User: What surface does this nanobody cover on its target, the SPbeta prophage-derived protein YolD from Bacillus subtilis?

Target: MLRDRGTIKWTSMMLPEHLTQLKQDLIDVSKIEKPSLDDQQIEEMDILVSEALEFNKELQFKLFHNGFVENVTGRVHYINFEQQKLHVKDQNDNTVYINMNNIIGVTYND

Starting nanobody: QVQLVESGGGVVQPGRSLRLSCAASGFTLSPFLMGWYRQAPGKQRELVASIFGGRGYTYYADSVKGRFTISRDNSKNTMYLQMNSLKPEDTAVYYCAKGTLFRGLNSASVWGQGTQVTVSS

Backbone model:
């Protein structure tokens, strides 16, 4: 049941579910479509990851998730083929788990 | 032309060993995700083992762990599957495949013709 004066004052004048919808609408407007990668780009990423594993090089991963791009920097220390995840140690020695399907770019972090 | 050619199949008794070879031509196999599949009569093709990268990060299906070893020789551009302690259940046509880490082996672009392995007394 919507309360007029009390609810307005406490919630900044909005119901919780209405506020959630406004946040989601703002997020949806900011989203981009997932960039597509051709076969050559995918193979170049394999070559780069393979080299980085062999020479213990730091990589920057460009990730696409739910309409947004973010970067993760670190060294791959394990590949989980069953879960399709890379286990990456970042600069703080924290393990970051990266879903391979989310990766849209890989570069060396020289 | 990109090709994969398997060899090394045959008929062996249970408990024996075989080594399969997969020779690649038209590309260098070492930086890519490579794998062995098998298909027994009346069954779906299943992933047996895979290997990725220069250091040889590997995966094995539970049914073959501890018995099979995937490896490669980059100087010969050839991948191997060493199959020890063979069982009748290992009877199948074995295929090698080339994929990529980021698309996996399910979207493999190159397959070999297959080599028959039969394990029977």
């Amino acid at each position: 049941m919507l309360r007029d004066r009390g609810t307005i004052k406490w919630t900044s004048m909005m119901l919780p579910e209405h506020l959630t919808q406004l946040k989601q609408d703002l997020i949806d407007v900011s989203k981009i479509e997932k960039p597509s990668l051709d076969d050559q780009q995918i193979e170049e990423m394999d070559i780069l990851v393979s080299e980085a594993l062999e020479f213990n090089k730091e990589l920057q991963f460009k990730l696409f998730h739910n309409g947004f791009v973010e970067n993760v920097t670190g060294r791959v220390h394990y590949i989980n083929f069953e879960q399709q995840k890379l286990h990456v140690k970042d600069q703080n020695d924290n393990t970051v788990y990266i879903n391979m399907n989310n990766i849209i770019g890989v570069t060396y972090n020289d | 032309q990109v090709q994969l050619v398997e060899s090394g199949g045959g008929v062996v008794q249970p408990g024996r060993s075989l080594r399969l070879s997969c020779a690649a031509s038209g590309f260098t196999l070492s930086p890519f995700l490579m794998g062995w599949y098998r298909q027994a009569p009346g069954k779906q093709r299943e992933l047996v083992a895979s290997i990725f990268g220069g250091r040889g990060y590997t995966y094995y299906a539970d049914s073959v762990k501890g018995r099979f070893t995937i490896s490669r020789d980059n100087s010969k551009n050839t991948m191997y599957l060493q199959m020890n302690s063979l069982k009748p259940e290992d009877t199948a046509v074995y295929y090698c495949a080339k994929g990529t880490l980021f698309r996996g082996l399910n979207s493999a672009s190159v397959w070999g013709q297959g080599t028959q392995v039969t394990v029977s007394s």

Advisor: It covers a helix bearing both acidic and hydrophobic side chains, along with neighboring strand and loop residues. All structures and binding effects here are predicted from modelled interfaces, not measured. Numbering is sequential along each chain and follows no antibody scheme. Each mutant is compared with the template, the best design so far.

User: Can I order Tyr57 to Pro, Gly99 to Arg, Asn106 to Asp and Ser109 to Asp without worrying about losing binding?

Advisor: No, predicted binding drops. Pro57 keeps the tyrosine's contacts with target Ile79 and Phe81 but loses target Leu53. The other three positions had no steady contact, and Asp109 now sits near target Glu43, where like charges may repel. No single mutation can be blamed.

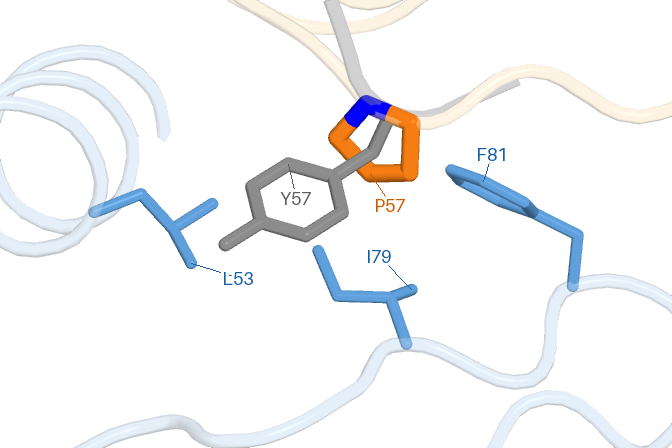
Tyr57 to Pro, with the old side chain gray, the new one orange, and target Leu53, Ile79 and Phe81 blue. The close-ups each come from a single predicted structure, whose polar contacts are dashed; some don't hold up in repeat predictions, and the text doesn't count them.

User: If Phe52 to Tyr and Gly53 to His were adopted, would they be worth keeping?

Advisor: Yes, predicted binding improves slightly, and this becomes the template. Tyr52 keeps target Ile79 and Phe81 but gives up target Val49, Ser50 and Leu53. His53 may compensate: where glycine only grazed the helix, it hydrogen-bonds to target Ser50 and rests against target Leu53 and Glu54.

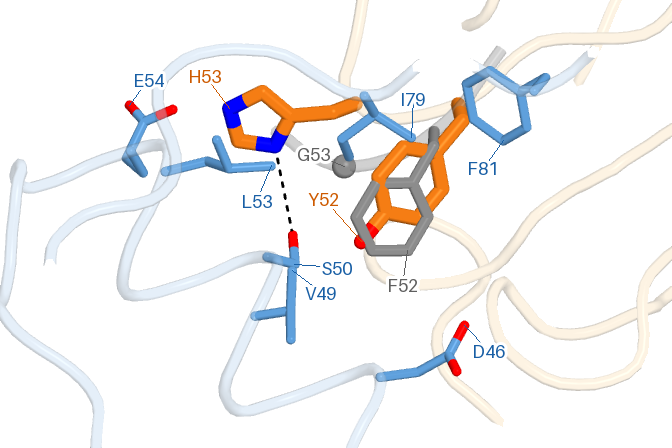
Phe52 to Tyr and Gly53 to His, with target Val49, Ser50, Leu53, Glu54, Ile79 and Phe81.

User: Suppose Phe32 to Arg, Tyr57 to Val, Thr100 to Asn and Phe102 to His were introduced. What would happen?

Advisor: Binding is predicted to weaken greatly. The mutant cannot be placed reliably, so its contacts are unknown. In the template, Phe32 lies along the helix and Phe102 sits among target Ile42, Met45, Val49 and Ile103. Polar replacements plausibly suit those surfaces poorly.

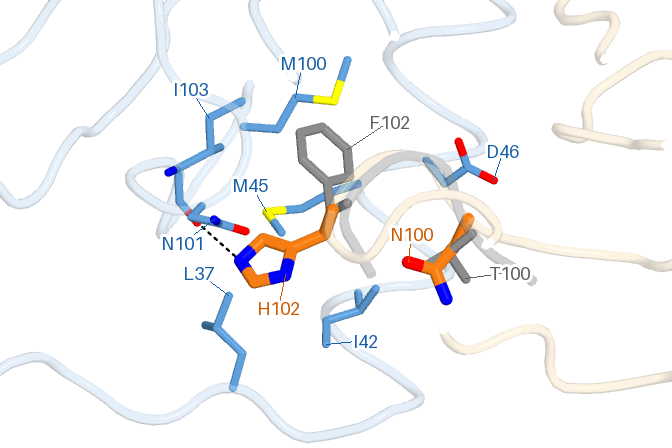
Phe102 to His and Thr100 to Asn, with target Ile42, Met45, Asp46 and Ile103.

User: I'm curious whether Tyr57 to Thr leaves the target bound more firmly than the template does.

Advisor: No, less firmly, by prediction. Tyr57 contacts target Tyr78, Ile79 and Phe81 and hydrogen-bonds to that isoleucine's backbone. The shorter threonine reaches only target Phe81, which probably explains the loss in this template.

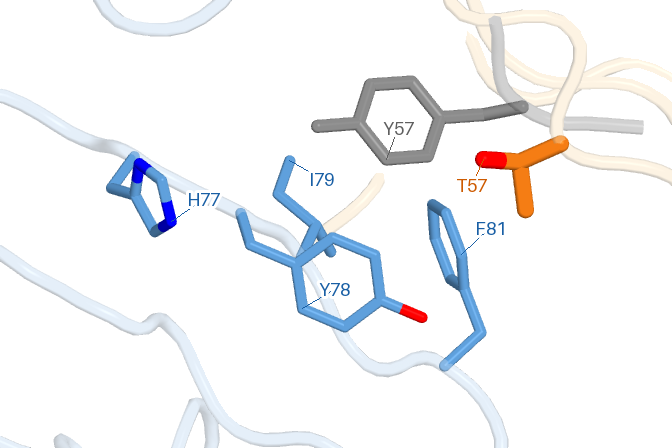
Tyr57 to Thr, with target His77, Tyr78, Ile79 and Phe81.

User: Lys98 to Tyr: keep or toss, binding-wise?

Advisor: Toss; computed binding worsens sharply. Lys98 forms a salt bridge with target Glu43, whereas the neutral tyrosine finds no lasting partner. Binder Pro31 and Phe32 also lose contacts on the helix. This lone mutation suggests that the lysine both complements the acidic surface and helps seat the nanobody.

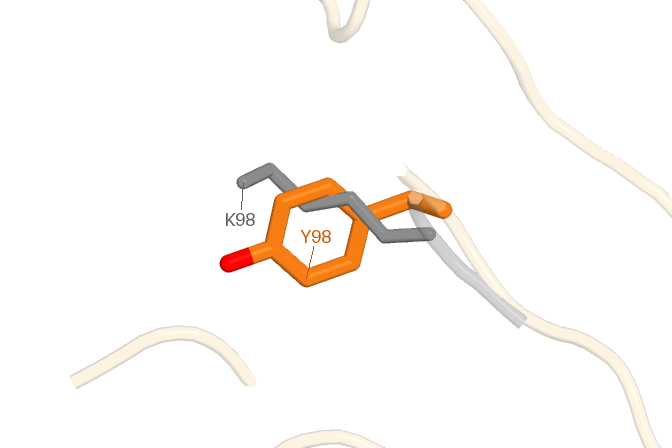
Lys98 to Tyr, with the old binder laid onto the new pose and no target residue near enough to draw.

User: Can I order Tyr52 to Phe, Thr100 to Ser, Arg103 to Gly and Asn106 to Gly without losing binding?

Advisor: No, binding is expected to drop. Phe52 returns to the helix, Ser100 trades packing for a hydrogen bond to target Asp46, and position 106 stays unengaged. Gly103 loses arginine's salt bridge to target Asp39 and its hydrogen bond to the backbone of target Leu37. That is a plausible cost, though it is not isolated.

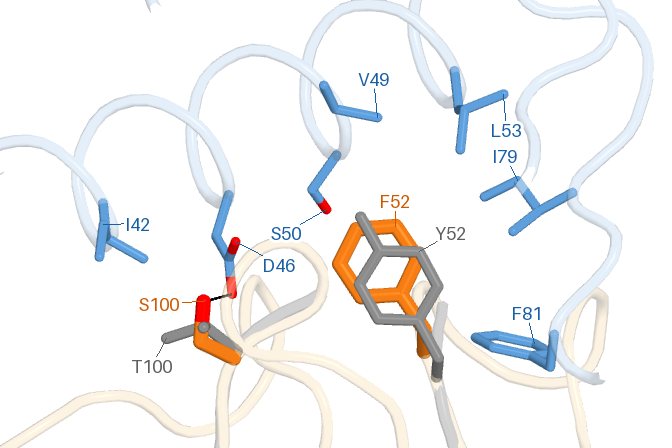
Tyr52 to Phe and Thr100 to Ser, with target Ile42, Asp46, Val49, Ser50, Leu53 and Ile79.

User: If Tyr57 to Ile and Lys98 to Arg were adopted, would they be worth keeping?

Advisor: No, predicted binding declines steeply. Ile57 loses the packing and backbone hydrogen bond with target Ile79. Arg98 preserves the salt bridge to target Glu43, yet binder Pro31 and Phe32 lose helix contacts. The bulkier arginine may disturb the fit despite its charge, although either mutation could be responsible.

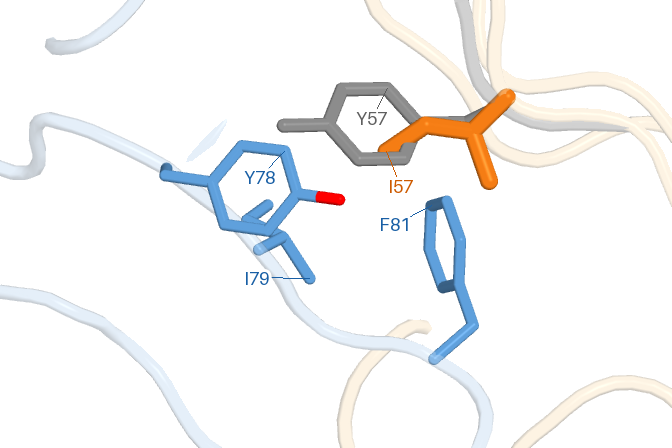
Tyr57 to Ile, with the old binder laid onto the new pose beside target Tyr78, Ile79 and Phe81.

User: Suppose the binder carried Tyr57 to Phe and Leu101 to Asn. What would happen?

Advisor: Modelled binding becomes much weaker. Leu101 nestles among target Val49, Ile79, Phe81 and Met100. Asn101 keeps the main-chain hydrogen bond to target Asp46 but loses that packing, presumably because an amide suits a hydrophobic patch poorly. Phe57, lacking a hydroxyl, also forfeits the hydrogen bond to target Ile79.

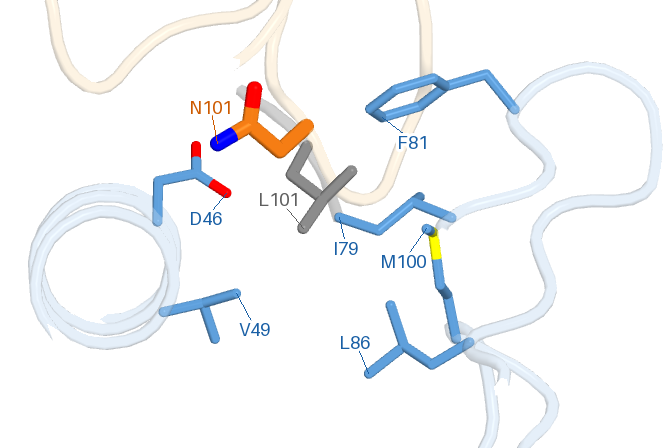
Leu101 to Asn, with target Asp46, Val49, Ile79, Phe81 and Met100.

User: I wonder whether Thr100 to Ser alone holds the target more firmly than the template does.

Advisor: Yes, more firmly in the prediction, making this the template. Threonine rests against target Ile42 and Asp46, while serine hydrogen-bonds to that aspartate. Removing the methyl group may let the hydroxyl turn toward the carboxylate. The earlier mutant containing Ser100 therefore probably suffered from its other mutations.

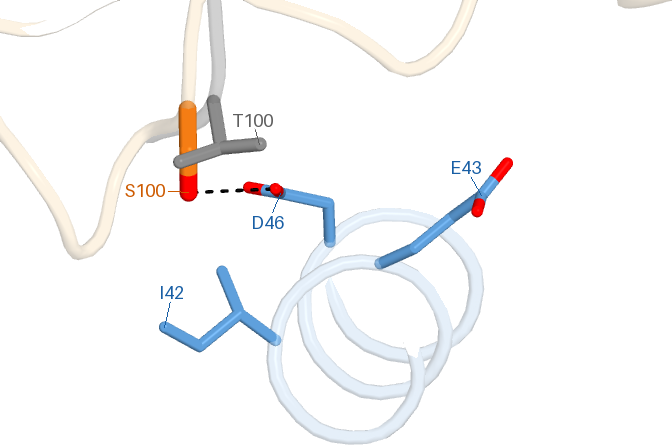
Thr100 to Ser, with target Ile42, Glu43 and Asp46.

User: Phe32 to Trp with Arg55 to Glu: keep or toss?

Advisor: Toss; predicted binding worsens. Trp32 covers target Glu43, Asp46 and Ile47, just as phenylalanine does. Glu55 loses arginine's contact with target Leu53 and adds negative charge to a binder facing an acidic helix. That may outweigh polar contacts gained elsewhere, but the larger ring could also contribute.

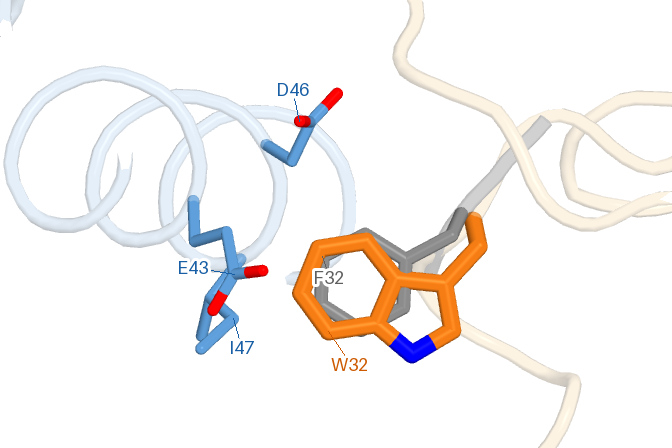
Phe32 to Trp, with target Glu43, Asp46 and Ile47.

User: Can I order Pro31 to Val, Phe32 to Trp, Tyr57 to Thr and Arg103 to Gly without risking binding?

Advisor: No, a large drop is predicted. Val31 and Trp32 keep the old helix contacts, but Thr57 only brushes target Phe81, the tyrosine's remaining partner in this template. Gly103 cannot pair with target Asp39, and binder Lys98 loses target Glu43. Losing these salt bridges together may be especially costly.

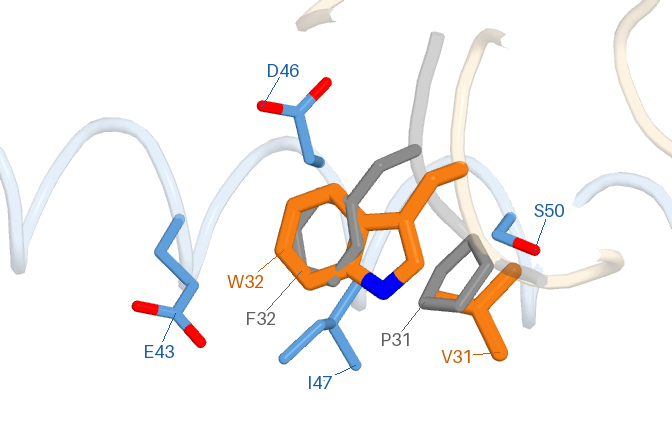
Phe32 to Trp and Pro31 to Val, with target Glu43, Asp46, Ile47 and Ser50.

User: If Tyr52 to Phe and Gly54 to Ile were adopted, would they be worth keeping?

Advisor: Not especially; predicted binding barely changes, so the template stays. Phe52 exchanges target Phe81 for target Val49 and Ser50, while Ile54, like glycine, makes no lasting contact. Binder Leu101 loses some packing, so gains and losses may cancel.

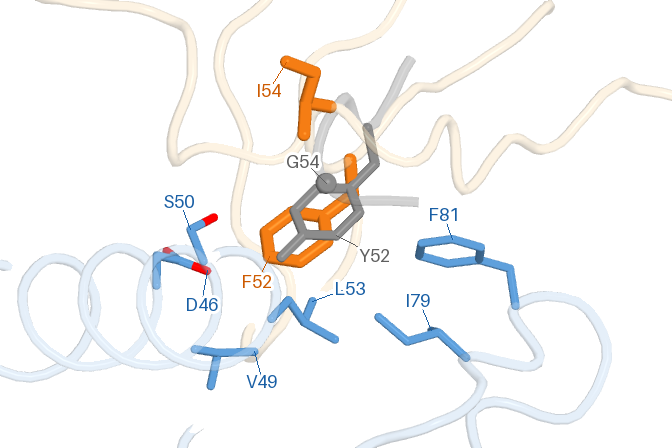
Tyr52 to Phe and Gly54 to Ile, with target Val49, Ser50, Leu53, Ile79 and Phe81.

User: Suppose Pro31 to Val, Phe32 to Trp, Tyr57 to Thr and Phe102 to Arg were introduced. How would binding respond?

Advisor: It is predicted to weaken severely. Phe102 sits against target Met45, Val49, Ile103 and Val106, whereas Arg102 hydrogen-bonds to the target backbone and lies near the like-charged target Lys34. The nanobody shifts: Val31 and Trp32 move toward target Ile79 and Phe81, Thr57 reaches target Glu82, and binder Lys98 loses its salt bridge. Putting a charge in a hydrophobic site may drive this rearrangement.

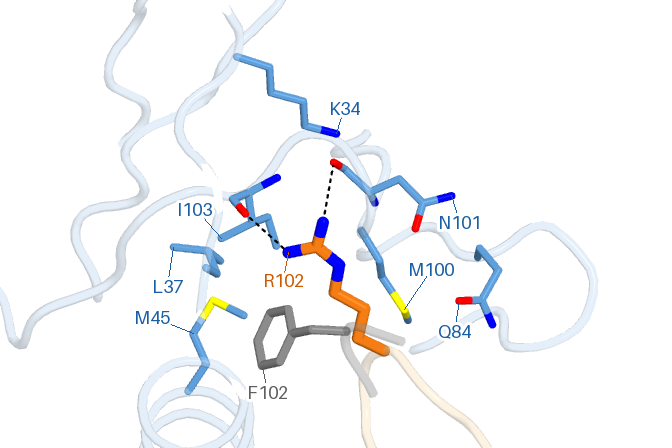
Phe102 to Arg, with target Lys34, Met45, Asn101 and Ile103.

User: I'm curious whether Tyr52 to Phe, His53 to Gly, Tyr57 to Val and Leu105 to Pro give a firmer hold.

Advisor: Yes, the predicted hold is firmer, and this becomes the template. Phe52 leaves target Phe81 and gains target Val49 and Ser50. His53 no longer had a steady contact, and with glycine there, binder Gly54 makes a backbone hydrogen bond to target Ser50. Val57 retains target Phe81, and Pro105 grazes target Gln84 where leucine had no steady partner. A closer fit to the helix may help, but the credit cannot be divided.

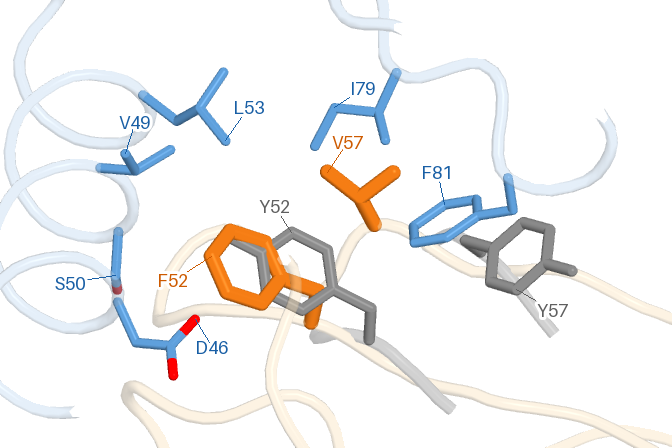
Tyr52 to Phe and Tyr57 to Val, with target Val49, Ser50, Leu53, Ile79 and Phe81.

User: Phe32 to Tyr, Phe52 to Tyr, Arg55 to Gly and Arg103 to Gly: keep or toss?

Advisor: Either; computed binding is about the same, and the template stays. Tyr32 adds a hydrogen bond to target Glu43, and Tyr52 bonds to the backbone of target Asp46 and Ser50. These gains may offset the loss of Arg55's contacts with target Leu53 and Arg103's salt bridge to target Asp39.

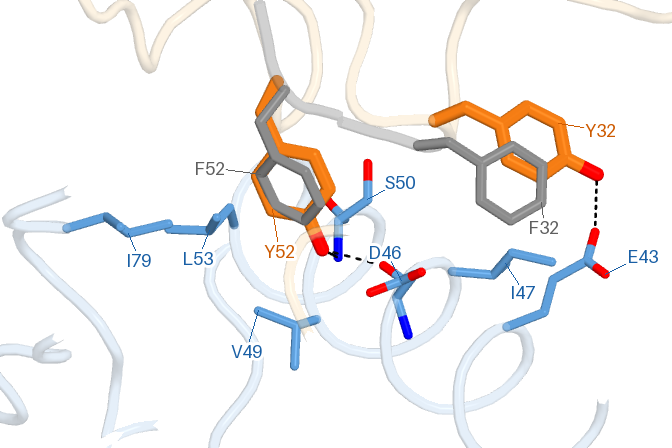
Phe52 to Tyr and Phe32 to Tyr, with target Glu43, Asp46, Ile47, Ser50 and Leu53.

User: Which design comes out best overall?

Advisor: It is the one carrying Tyr57 to Val, Thr100 to Ser and Leu105 to Pro, with positions 52 and 53 back at their starting residues. Its interface is confidently modelled, and its predicted binding is far better than the starting nanobody's.

Final nanobody: QVQLVESGGGVVQPGRSLRLSCAASGFTLSPFLMGWYRQAPGKQRELVASIFGGRGVTYYADSVKGRFTISRDNSKNTMYLQMNSLKPEDTAVYYCAKGSLFRGPNSASVWGQGTQVTVSS

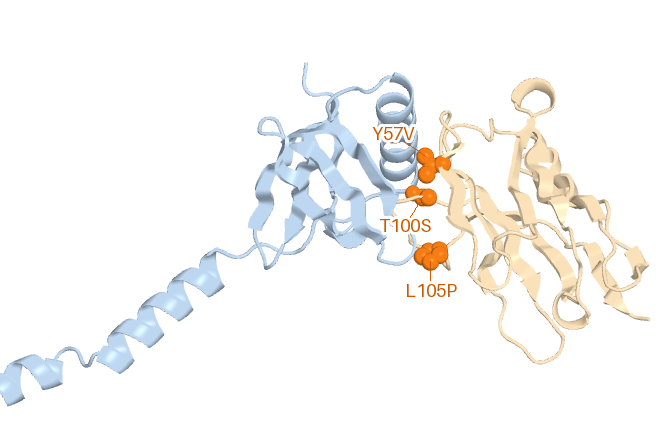
The final complex, with the target pale blue, the binder pale orange, and the changed side chains Val57, Ser100 and Pro105 as orange spheres.

User: What does this target want from a binder?

Advisor: The predictions favor a hydrophobic center supplied by CDR3, with Leu101 against target Val49, Ile79 and Met100, and Phe102 against target Met45, Val49 and Ile103. Around it, they favor partners for the helix's acids: Lys98 for target Glu43, Arg103 for target Asp39, and a small hydroxyl side chain, Ser100, for target Asp46. Single mutations support the lysine and serine most directly.

They also favor aromatic rings at binder positions 32 and 52 along the helix. Position 57 depends on context: valine against target Phe81 suffices in the best design, while threonine alone lowers predicted binding relative to tyrosine.

The predictions argue against replacing Lys98, even with arginine, placing polar residues at binder positions 101 or 102, adding acids near the helix, and removing Arg103 without compensating contacts. Apart from Lys98 to Tyr, those cautions are inferred from mutants carrying several changes.